Mutating a nanobody against a bacterial tRNA-binding domain protein

The starting design is a nanobody (VHH) of 122 residues, and it has no reliably predicted position on its target, a bacterial tRNA-binding domain-containing protein. All structures here, and all judgments of whether binding rises, falls or holds, are computed rather than measured.

Target sequence: MATIEDLHKLDIRVGRIVEVEEYPEARKPSYTMKIDFGSEVGVKQSIGQFTHYTKDELTGRLVAGVVNFPPFQMGPAVSEVLTLGFPDEEGKAILVVPEKDVPLGGKLF

Starting design: QVQLVETGGGLVQPGGSLRLSCTASGFTSDDYREYWVRQAPGKGLEWLSGISEEGDRISYARSVKGRFTISRDNAKNTLYLQMNSLQPDDTAVYFCVKDVEIGYAGRGKNYWGQGTQVTVSS

Here is the predicted structure of the unmutated complex.
């Protein structure tokens, strides 16, 4: 049974995608994304299966990311942030985003 | 229950060769990739080579391409790194890493061995 303390262990922040590149070294089609989480957290790299979006659809978009996991080795690149999504009917990740514009680096509560 | 064990490290002269082995146990996943990564004294981690589960996708860092060869024996559940033309700056702790899918969206979990020391010195 989880408690509010378990939610607070995750540092989930809003950031803005500033760069998107294909990452061919991943097991499945993936992007590397550079995400700006504001001045406290800074720009972080996230690697994920978001190639059902175009790069133009992703660049500039607000996203939610877990910023306090250990770095994760994915071939030659390191993923520093888990970008959050929900599965659609085909299991593809649909981004979790704030409904309205919010300041970068705001923490999920 | 999940374990990776590296063996085959040791002391070798410049120009020499070593073969590292990494034996995996306790894994039940059918979708993974395996890597060799090293850490030289006082330095960060350097990814060297990766291989897919099926063995059909192999890649190398530029620093080792042509000298190192990654391979695997599925029957023995063992990953190998053949290292030729070793030089003093190849001195490091060498780790095998297994990147196992544990859901959707491509994020998995890294499992690391304890590492094996390779020292290249005359």
């Amino acid at each position: 049974m989880a408690t509010i303390e378990d939610l607070h262990k995750l540092d989930i922040r809003v950031g803005r995608i500033v760069e998107v590149e294909e990452y061919p070294e991943a097991r499945k089609p993936s992007y590397t994304m550079k995400i700006d989480f504001g001045s406290e957290v800074g720009v972080k790299q996230s690697i994920g299966q978001f190639t059902h979006y175009t790069k133009d659809e992703l660049t500039g978009r607000l996203v939610a990311g877990v910023v306090n996991f250990p770095p994760f080795q994915m071939g030659p690149a390191v993923s520093e942030v888990l970008t959050l999504g929900f599965p659609d009917e085909e299991g593809k990740a649909i981004l979790v985003v704030p409904e309205k514009d919010v300041p970068l680096g705001g923490k999920l509560f | 229950q999940v374990q990776l064990v590296e063996t085959g490290g040791g002391l070798v002269q410049p120009g020499g060769s070593l073969r590292l082995s990494c034996t995996a146990s306790g894994f039940t996943s059918d979708d993974y990739r395996e890597y060799w990564v090293r850490q030289a004294p006082g330095k960060g981690l350097e990814w060297l080579s990766g291989i897919s589960e099926e063995g059909d996708r192999i890649s190398y860092a530029r620093s080792v391409k042509g000298r190192f060869t990654i391979s695997r024996d599925n029957a023995k559940n063992t990953l190998y790194l053949q290292m030729n033309s070793l030089q003093p700056d190849d001195t490091a702790v060498y780790f095998c890493v297994k990147d196992v899918e544990i859901g959707y969206a491509g994020r998995g979990k890294n499992y690391w061995g304890q590492g094996t020391q390779v020292t290249v010195s005359s």

Numbering is sequential along each chain and follows no antibody scheme. Target residues are labelled as such, and all others belong to the binder. Each design is compared with the reference, the best design so far, beginning with the starting sequence.

Q: What is the predicted verdict on Y35N+S59Y+A105N?

A: Beneficial, and this design becomes the reference. The binder now takes a definite position. Tyr59 in CDR2 rests against target Glu25, Asn105 in CDR3 meets target Leu82, and Asn35 in CDR1 grazes target Gly75. With three mutations and no dependable earlier contacts, none can be credited alone.

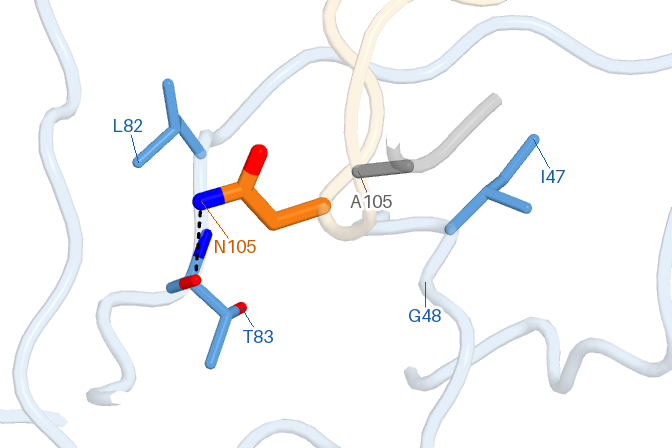
A105N near target Ile47, Gly48 and Leu82, with the old binder laid onto the new pose, the old side chain gray, the new one orange and target residues blue. Throughout, dashed lines are the polar contacts of just the one model drawn; the text goes by what most predictions agree on, which may be fewer bonds.

Q: For V100N+E101K+Y104W, which way does predicted binding move?

A: Sharply downward, so the reference stays. In its CDR3, Val100 brushes target Phe72, Glu101 hydrogen-bonds to the backbone of target Arg27, and Tyr104 lies against target Gln49 and Ala93. The variant cannot be placed reliably. A lysine near target Arg27 may be repelled, though that mutation is not isolated.

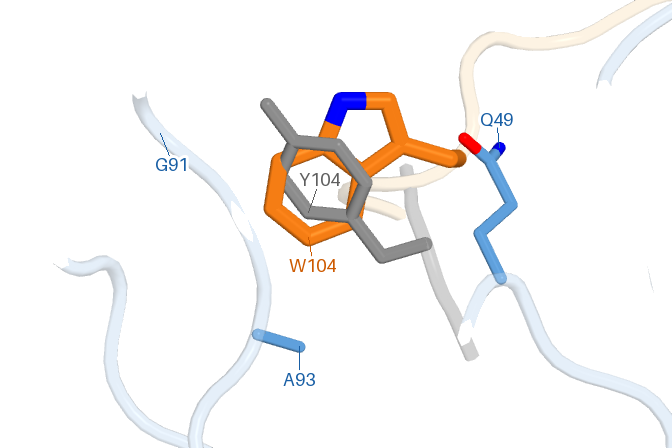
Y104W with target Gln49, Gly91 and Ala93.

Q: If R33G+N35D+Y104L were the only difference from the reference, would predicted binding remain the same?

A: No, it would fall steeply, and the mutations are dropped. No clear binding position remains. Glycine removes the CDR1 side chain with which Arg33 leans on target Met74, Asp35 brings a charge near target Gly75, and leucine replaces the ring beside target Gln49. Any of these could contribute.

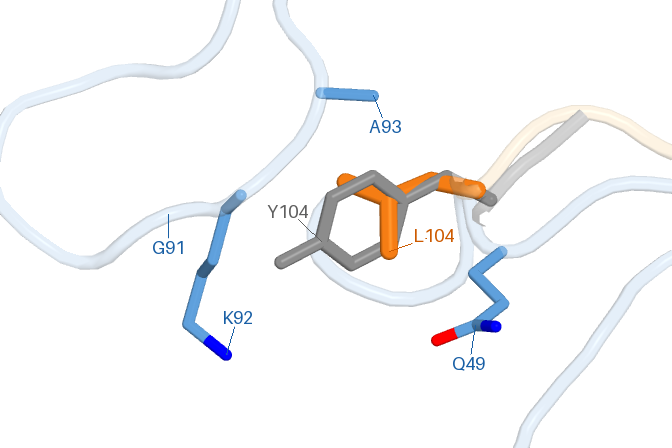
Y104L with target Gln49, Lys92 and Ala93.

Q: What is the computed verdict on N35Y+D99L+N105G?

A: Beneficial, and all three carry forward. The restored Tyr35 hydrogen-bonds to the backbone of target Glu25 and presses on target Gly75. In CDR3, Leu99 gives up the aspartate's bond to the target Gly75 backbone but stays against target Phe72 and Met74, whose nonpolar side chains plausibly suit leucine better. Gly105 only skims target Leu82. Elsewhere, Asp31 gains a salt bridge with target Arg27.

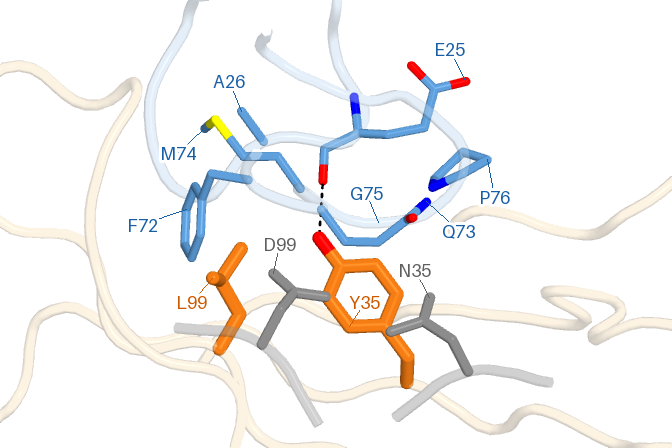
D99L and N35Y with target Glu25, Phe72, Met74 and Gly75.

Q: In which direction does D31L+Y59S shift modelled binding?

A: Upward, giving a new reference. In CDR1, Leu31 trades salt bridges with target Arg27 and Lys28 for packing against that arginine. Ser59 replaces the tyrosine's packing on target Glu25 and Pro76 with a hydrogen bond to that glutamate, which also gains a salt bridge from Arg33. Better polar pairing there may outweigh the lost bridges.

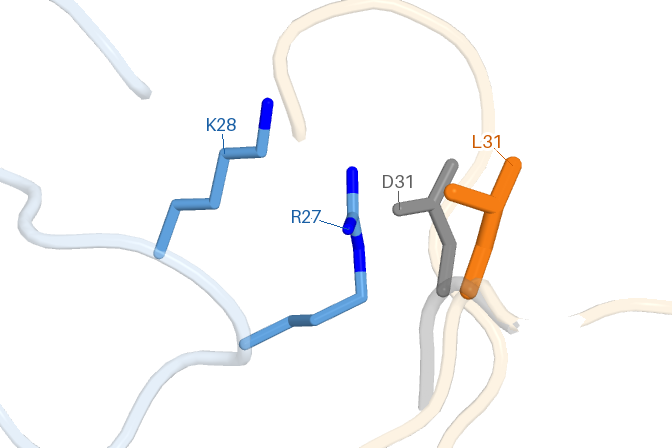
D31L with target Arg27 and Lys28.

Q: Would R33K+E101K+R107E leave predicted binding unchanged?

A: No, it would decrease greatly, and the reference stands. The variant has no dependable placement. In the reference, Arg33 pairs with target Glu25, Glu101 lies against target Arg27, and Arg107 in CDR3 covers target Phe69 and Leu82 while bonding to the target Pro70 backbone. Two charge reversals, along with lysine's more limited hydrogen bonding at position 33, may disturb too much at once.

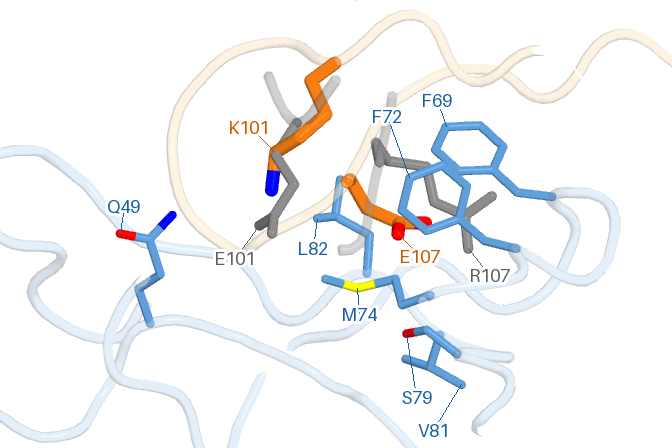
R107E and E101K with target Gln49, Phe69, Met74 and Leu82.

Q: How is Y104N+K109I predicted to fare?

A: It is strongly detrimental and is set aside. Asn104 keeps the backbone-to-backbone bond with target Gln49 but loses the tyrosine's contact with target Phe50 and its bonds to the backbones of target Thr83 and Gly85. Position 109 in CDR3 hardly reaches target Phe72 with either side chain. The contacts point toward position 104, without proving it responsible.

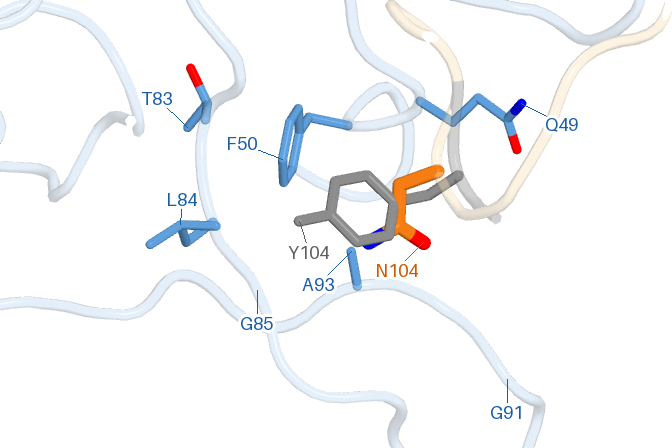
Y104N with target Gln49, Phe50, Thr83 and Gly85.

Q: For S52N, what is the direction of any change in computed binding?

A: Upward, and Asn52 joins the reference. Ser52 in CDR2 has no lasting target contact, whereas the longer asparagine reaches target Arg27. Glu101 also switches from that arginine's backbone to a salt bridge with its side chain, while both Glu101 and Tyr104 lose hydrogen bonds to target Gln49. This single mutation earns the credit, probably by enclosing target Arg27 more fully.

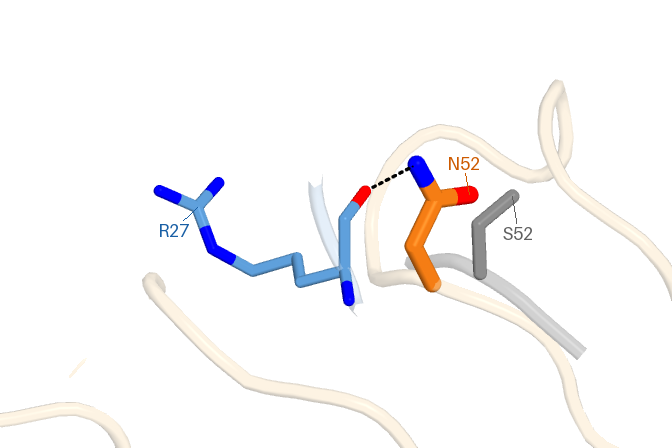
S52N with target Arg27.

Q: With E53Q+G105Q as the only difference, would modelled binding hold steady?

A: No, it would drop sharply, so neither mutation is kept. The binder's position becomes uncertain. Gln53 in CDR2 lacks the charge behind Glu53's salt bridge with target Arg27. Gly105 lightly touches target Ile47, Gly48, Gln49 and Met74, where glutamine might be crowded, although asparagine fits at position 105 in an earlier reference.

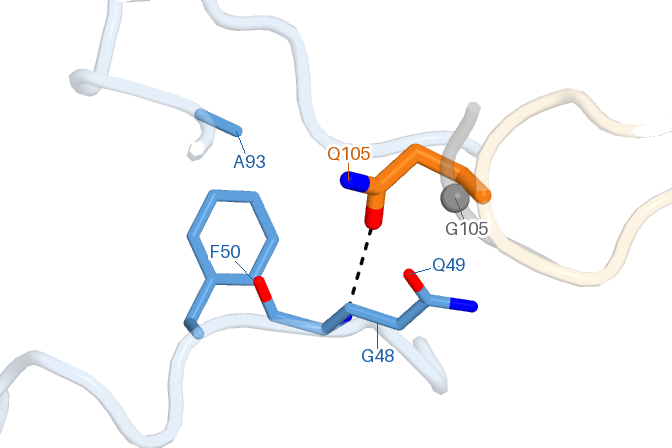
G105Q with target Gly48, Gln49 and Phe50.

Q: What verdict do the predictions give Y104L+R107E?

A: Strongly detrimental, leaving the reference in place. Tyr104 by now has no persistent target contact, and Leu104 only brushes target Gln49 and Gly91. Glu107 still meets target Leu82, but lies against target Phe69 where Arg107 meets target Phe72. These modest shifts do not explain so large a loss.

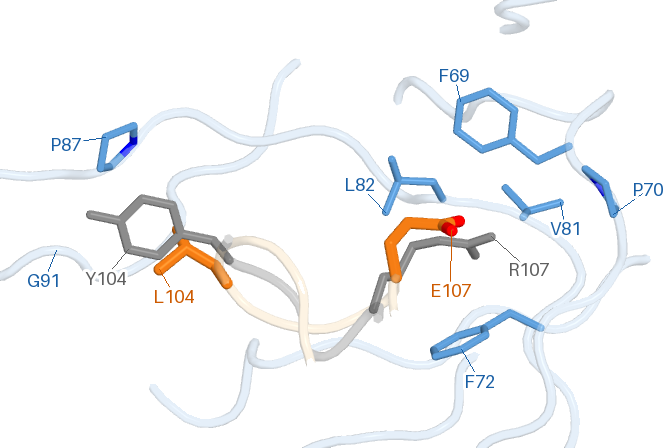
R107E and Y104L with target Phe69, Phe72, Leu82 and Gly91.

Q: Which way is binding expected to go with R33M+E53D+L99Q?

A: Downward, and the reference is retained. Met33 still touches target Ala26 and Arg27, but loses arginine's salt bridge with target Glu25 and its bonds to the backbones of target Glu25 and Ala26. Tyr35 and Ser59 also lose their bonds to that glutamate. Asp53 and Gln99 keep their predecessors' contacts, making position 33 the likeliest cause.

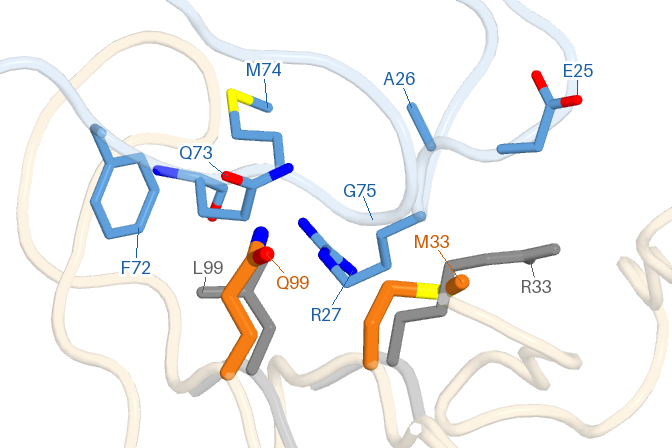
R33M and L99Q with target Glu25, Arg27, Phe72 and Met74.

Q: Would computed binding stay the same with L31D+R33M+N110L?

A: No, it would decrease, and the design is discarded. Asp31 regains a salt bridge with target Arg27, but with Met33 the bonds around target Glu25 again disappear. In CDR3, Leu110 exchanges a hydrogen bond to the target Gln73 backbone for contact with target Phe72. The gains apparently fail to cover the losses.

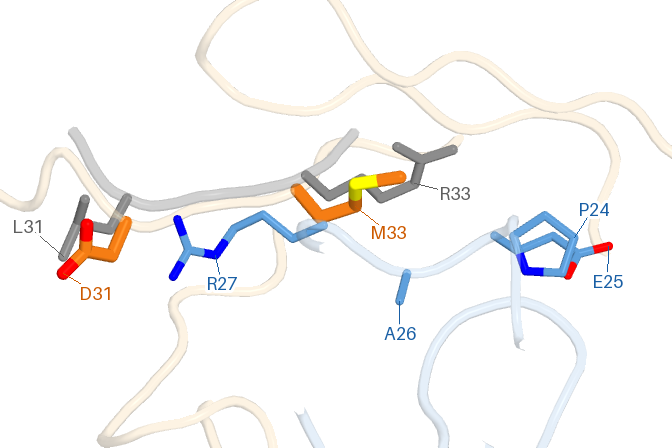
R33M and L31D with target Glu25, Ala26 and Arg27.

Q: What is the modelled verdict on R33M+E53D+R107I?

A: Detrimental, so nothing carries forward. Asp53 preserves the salt bridge with target Arg27, and Ile107 keeps target Leu82 while swapping target Phe72 for target Phe69. Met33 cannot supply arginine's polar bonds, and their recurring loss suggests that the network around target Glu25 matters.

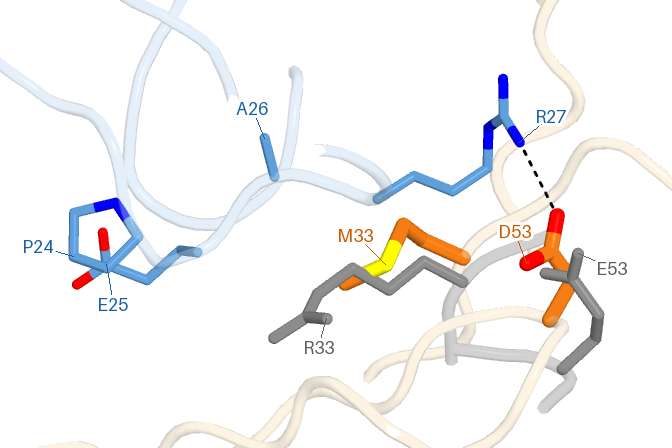
R33M and E53D with target Glu25, Ala26 and Arg27.

Q: For R33F+Y104F, where does predicted binding head?

A: Steeply downward, and the reference holds. Phe33 covers the same target stretch as arginine, Glu25 to Arg27, but offers no hydrogen bond or salt bridge. Phe104 gains contact with target Gly85 and Ala93. Packing alone seems a poor substitute at position 33, although the two effects cannot be separated.

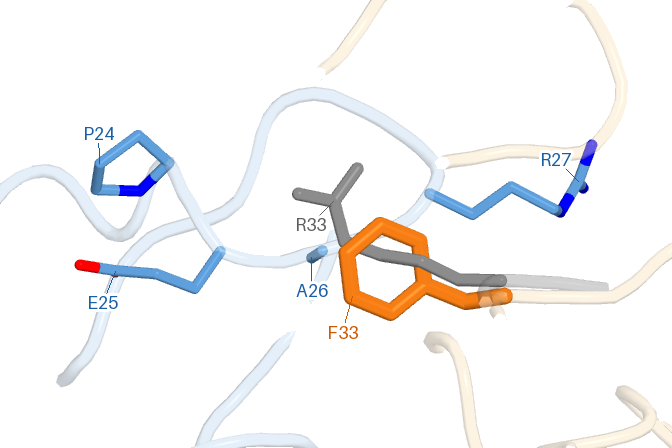
R33F with target Pro24, Glu25, Ala26 and Arg27.

Q: If only R33W+G108I were changed, would expected binding be preserved?

A: No, it would decline greatly, and both are rejected. The variant finds no trustworthy position. Tryptophan lacks the charge that Arg33 offers target Glu25, and isoleucine adds bulk in CDR3 where Gly108 just grazes target Phe72. Either could upset the fit.

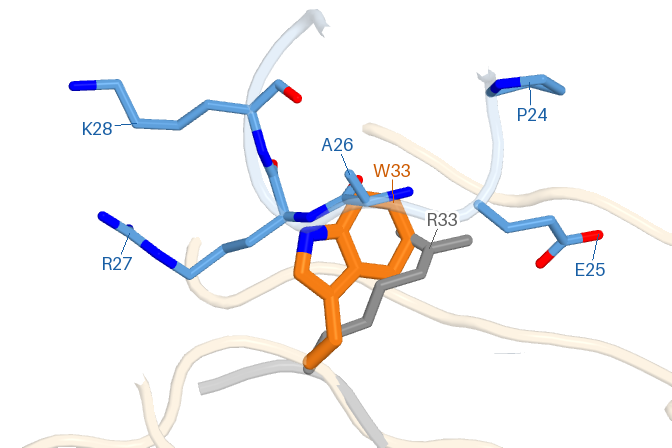
R33W near target Glu25, Arg27 and Lys28, with the variant laid onto the earlier design's pose.

Q: What is the predicted verdict on R33M+L99N?

A: Strongly detrimental, and the reference is unchanged. Met33 again forfeits the polar bonds to target Glu25 and Ala26. Asn99 keeps target Phe72 and adds a bond to the target Gln73 backbone, but loses target Met74, which both leucine and glutamine reach. A short polar side chain may suit this nonpolar patch poorly.

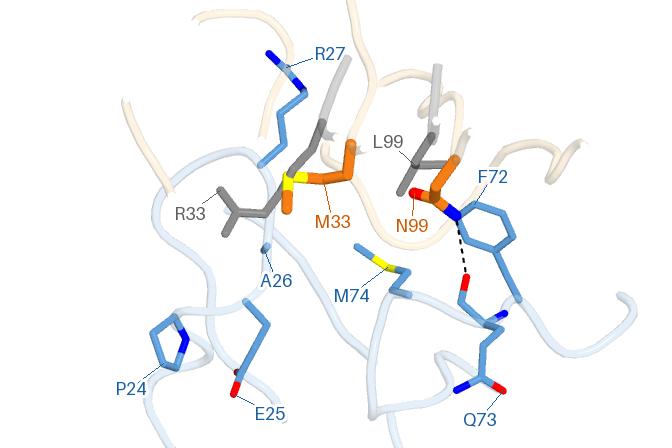
R33M and L99N with target Glu25, Phe72, Gln73 and Met74.

The best design overall is the reference established by S52N, with a confidently modelled interface and predicted binding far better than the start. It carries D31L+S52N+D99L+A105G, since positions 35 and 59 have returned to their original residues.

Final design: QVQLVETGGGLVQPGGSLRLSCTASGFTSDLYREYWVRQAPGKGLEWLSGINEEGDRISYARSVKGRFTISRDNAKNTLYLQMNSLQPDDTAVYFCVKLVEIGYGGRGKNYWGQGTQVTVSS

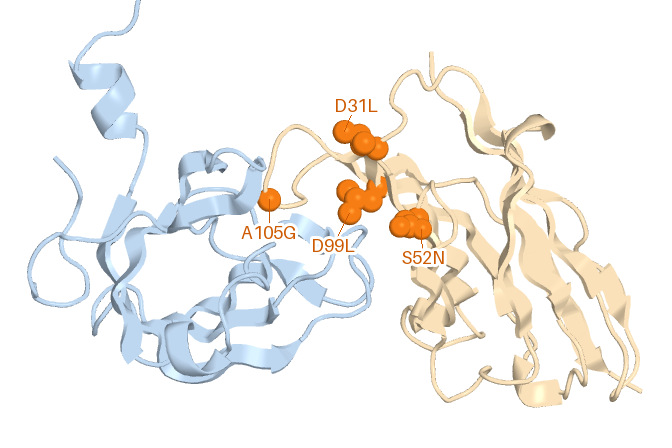
The whole final complex, with the target pale blue, the binder pale orange and side chains that differ from the start as orange spheres.

The predictions favor a binder that grips the target loop from Pro24 to Pro29 with complementary charges and hydrogen bonds. Target Glu25 takes a positive Arg33, supported by the hydroxyl-bearing Tyr35 and Ser59. Target Arg27 takes the acidic Glu53 and Glu101, with Leu31 and Asn52 packed alongside, while Arg57 bonds to the loop's backbone. Around target Phe72 and Met74, they favor substantial packing surfaces: nonpolar Leu99 on both, the long Arg107 on target Phe72 and Leu82, and framework Trp47 on target Gln73, Gly75 and Pro76. Asn110 adds a bond to the target Gln73 backbone.

The predictions disfavor replacing Arg33, reversing the charge at 101 or 107, and placing a short polar residue at 99. Every design that replaces Tyr104 also fares much worse, although the final contacts do not show why. These warnings all come from combined mutations, and only the benefit of Asn52 is predicted in isolation.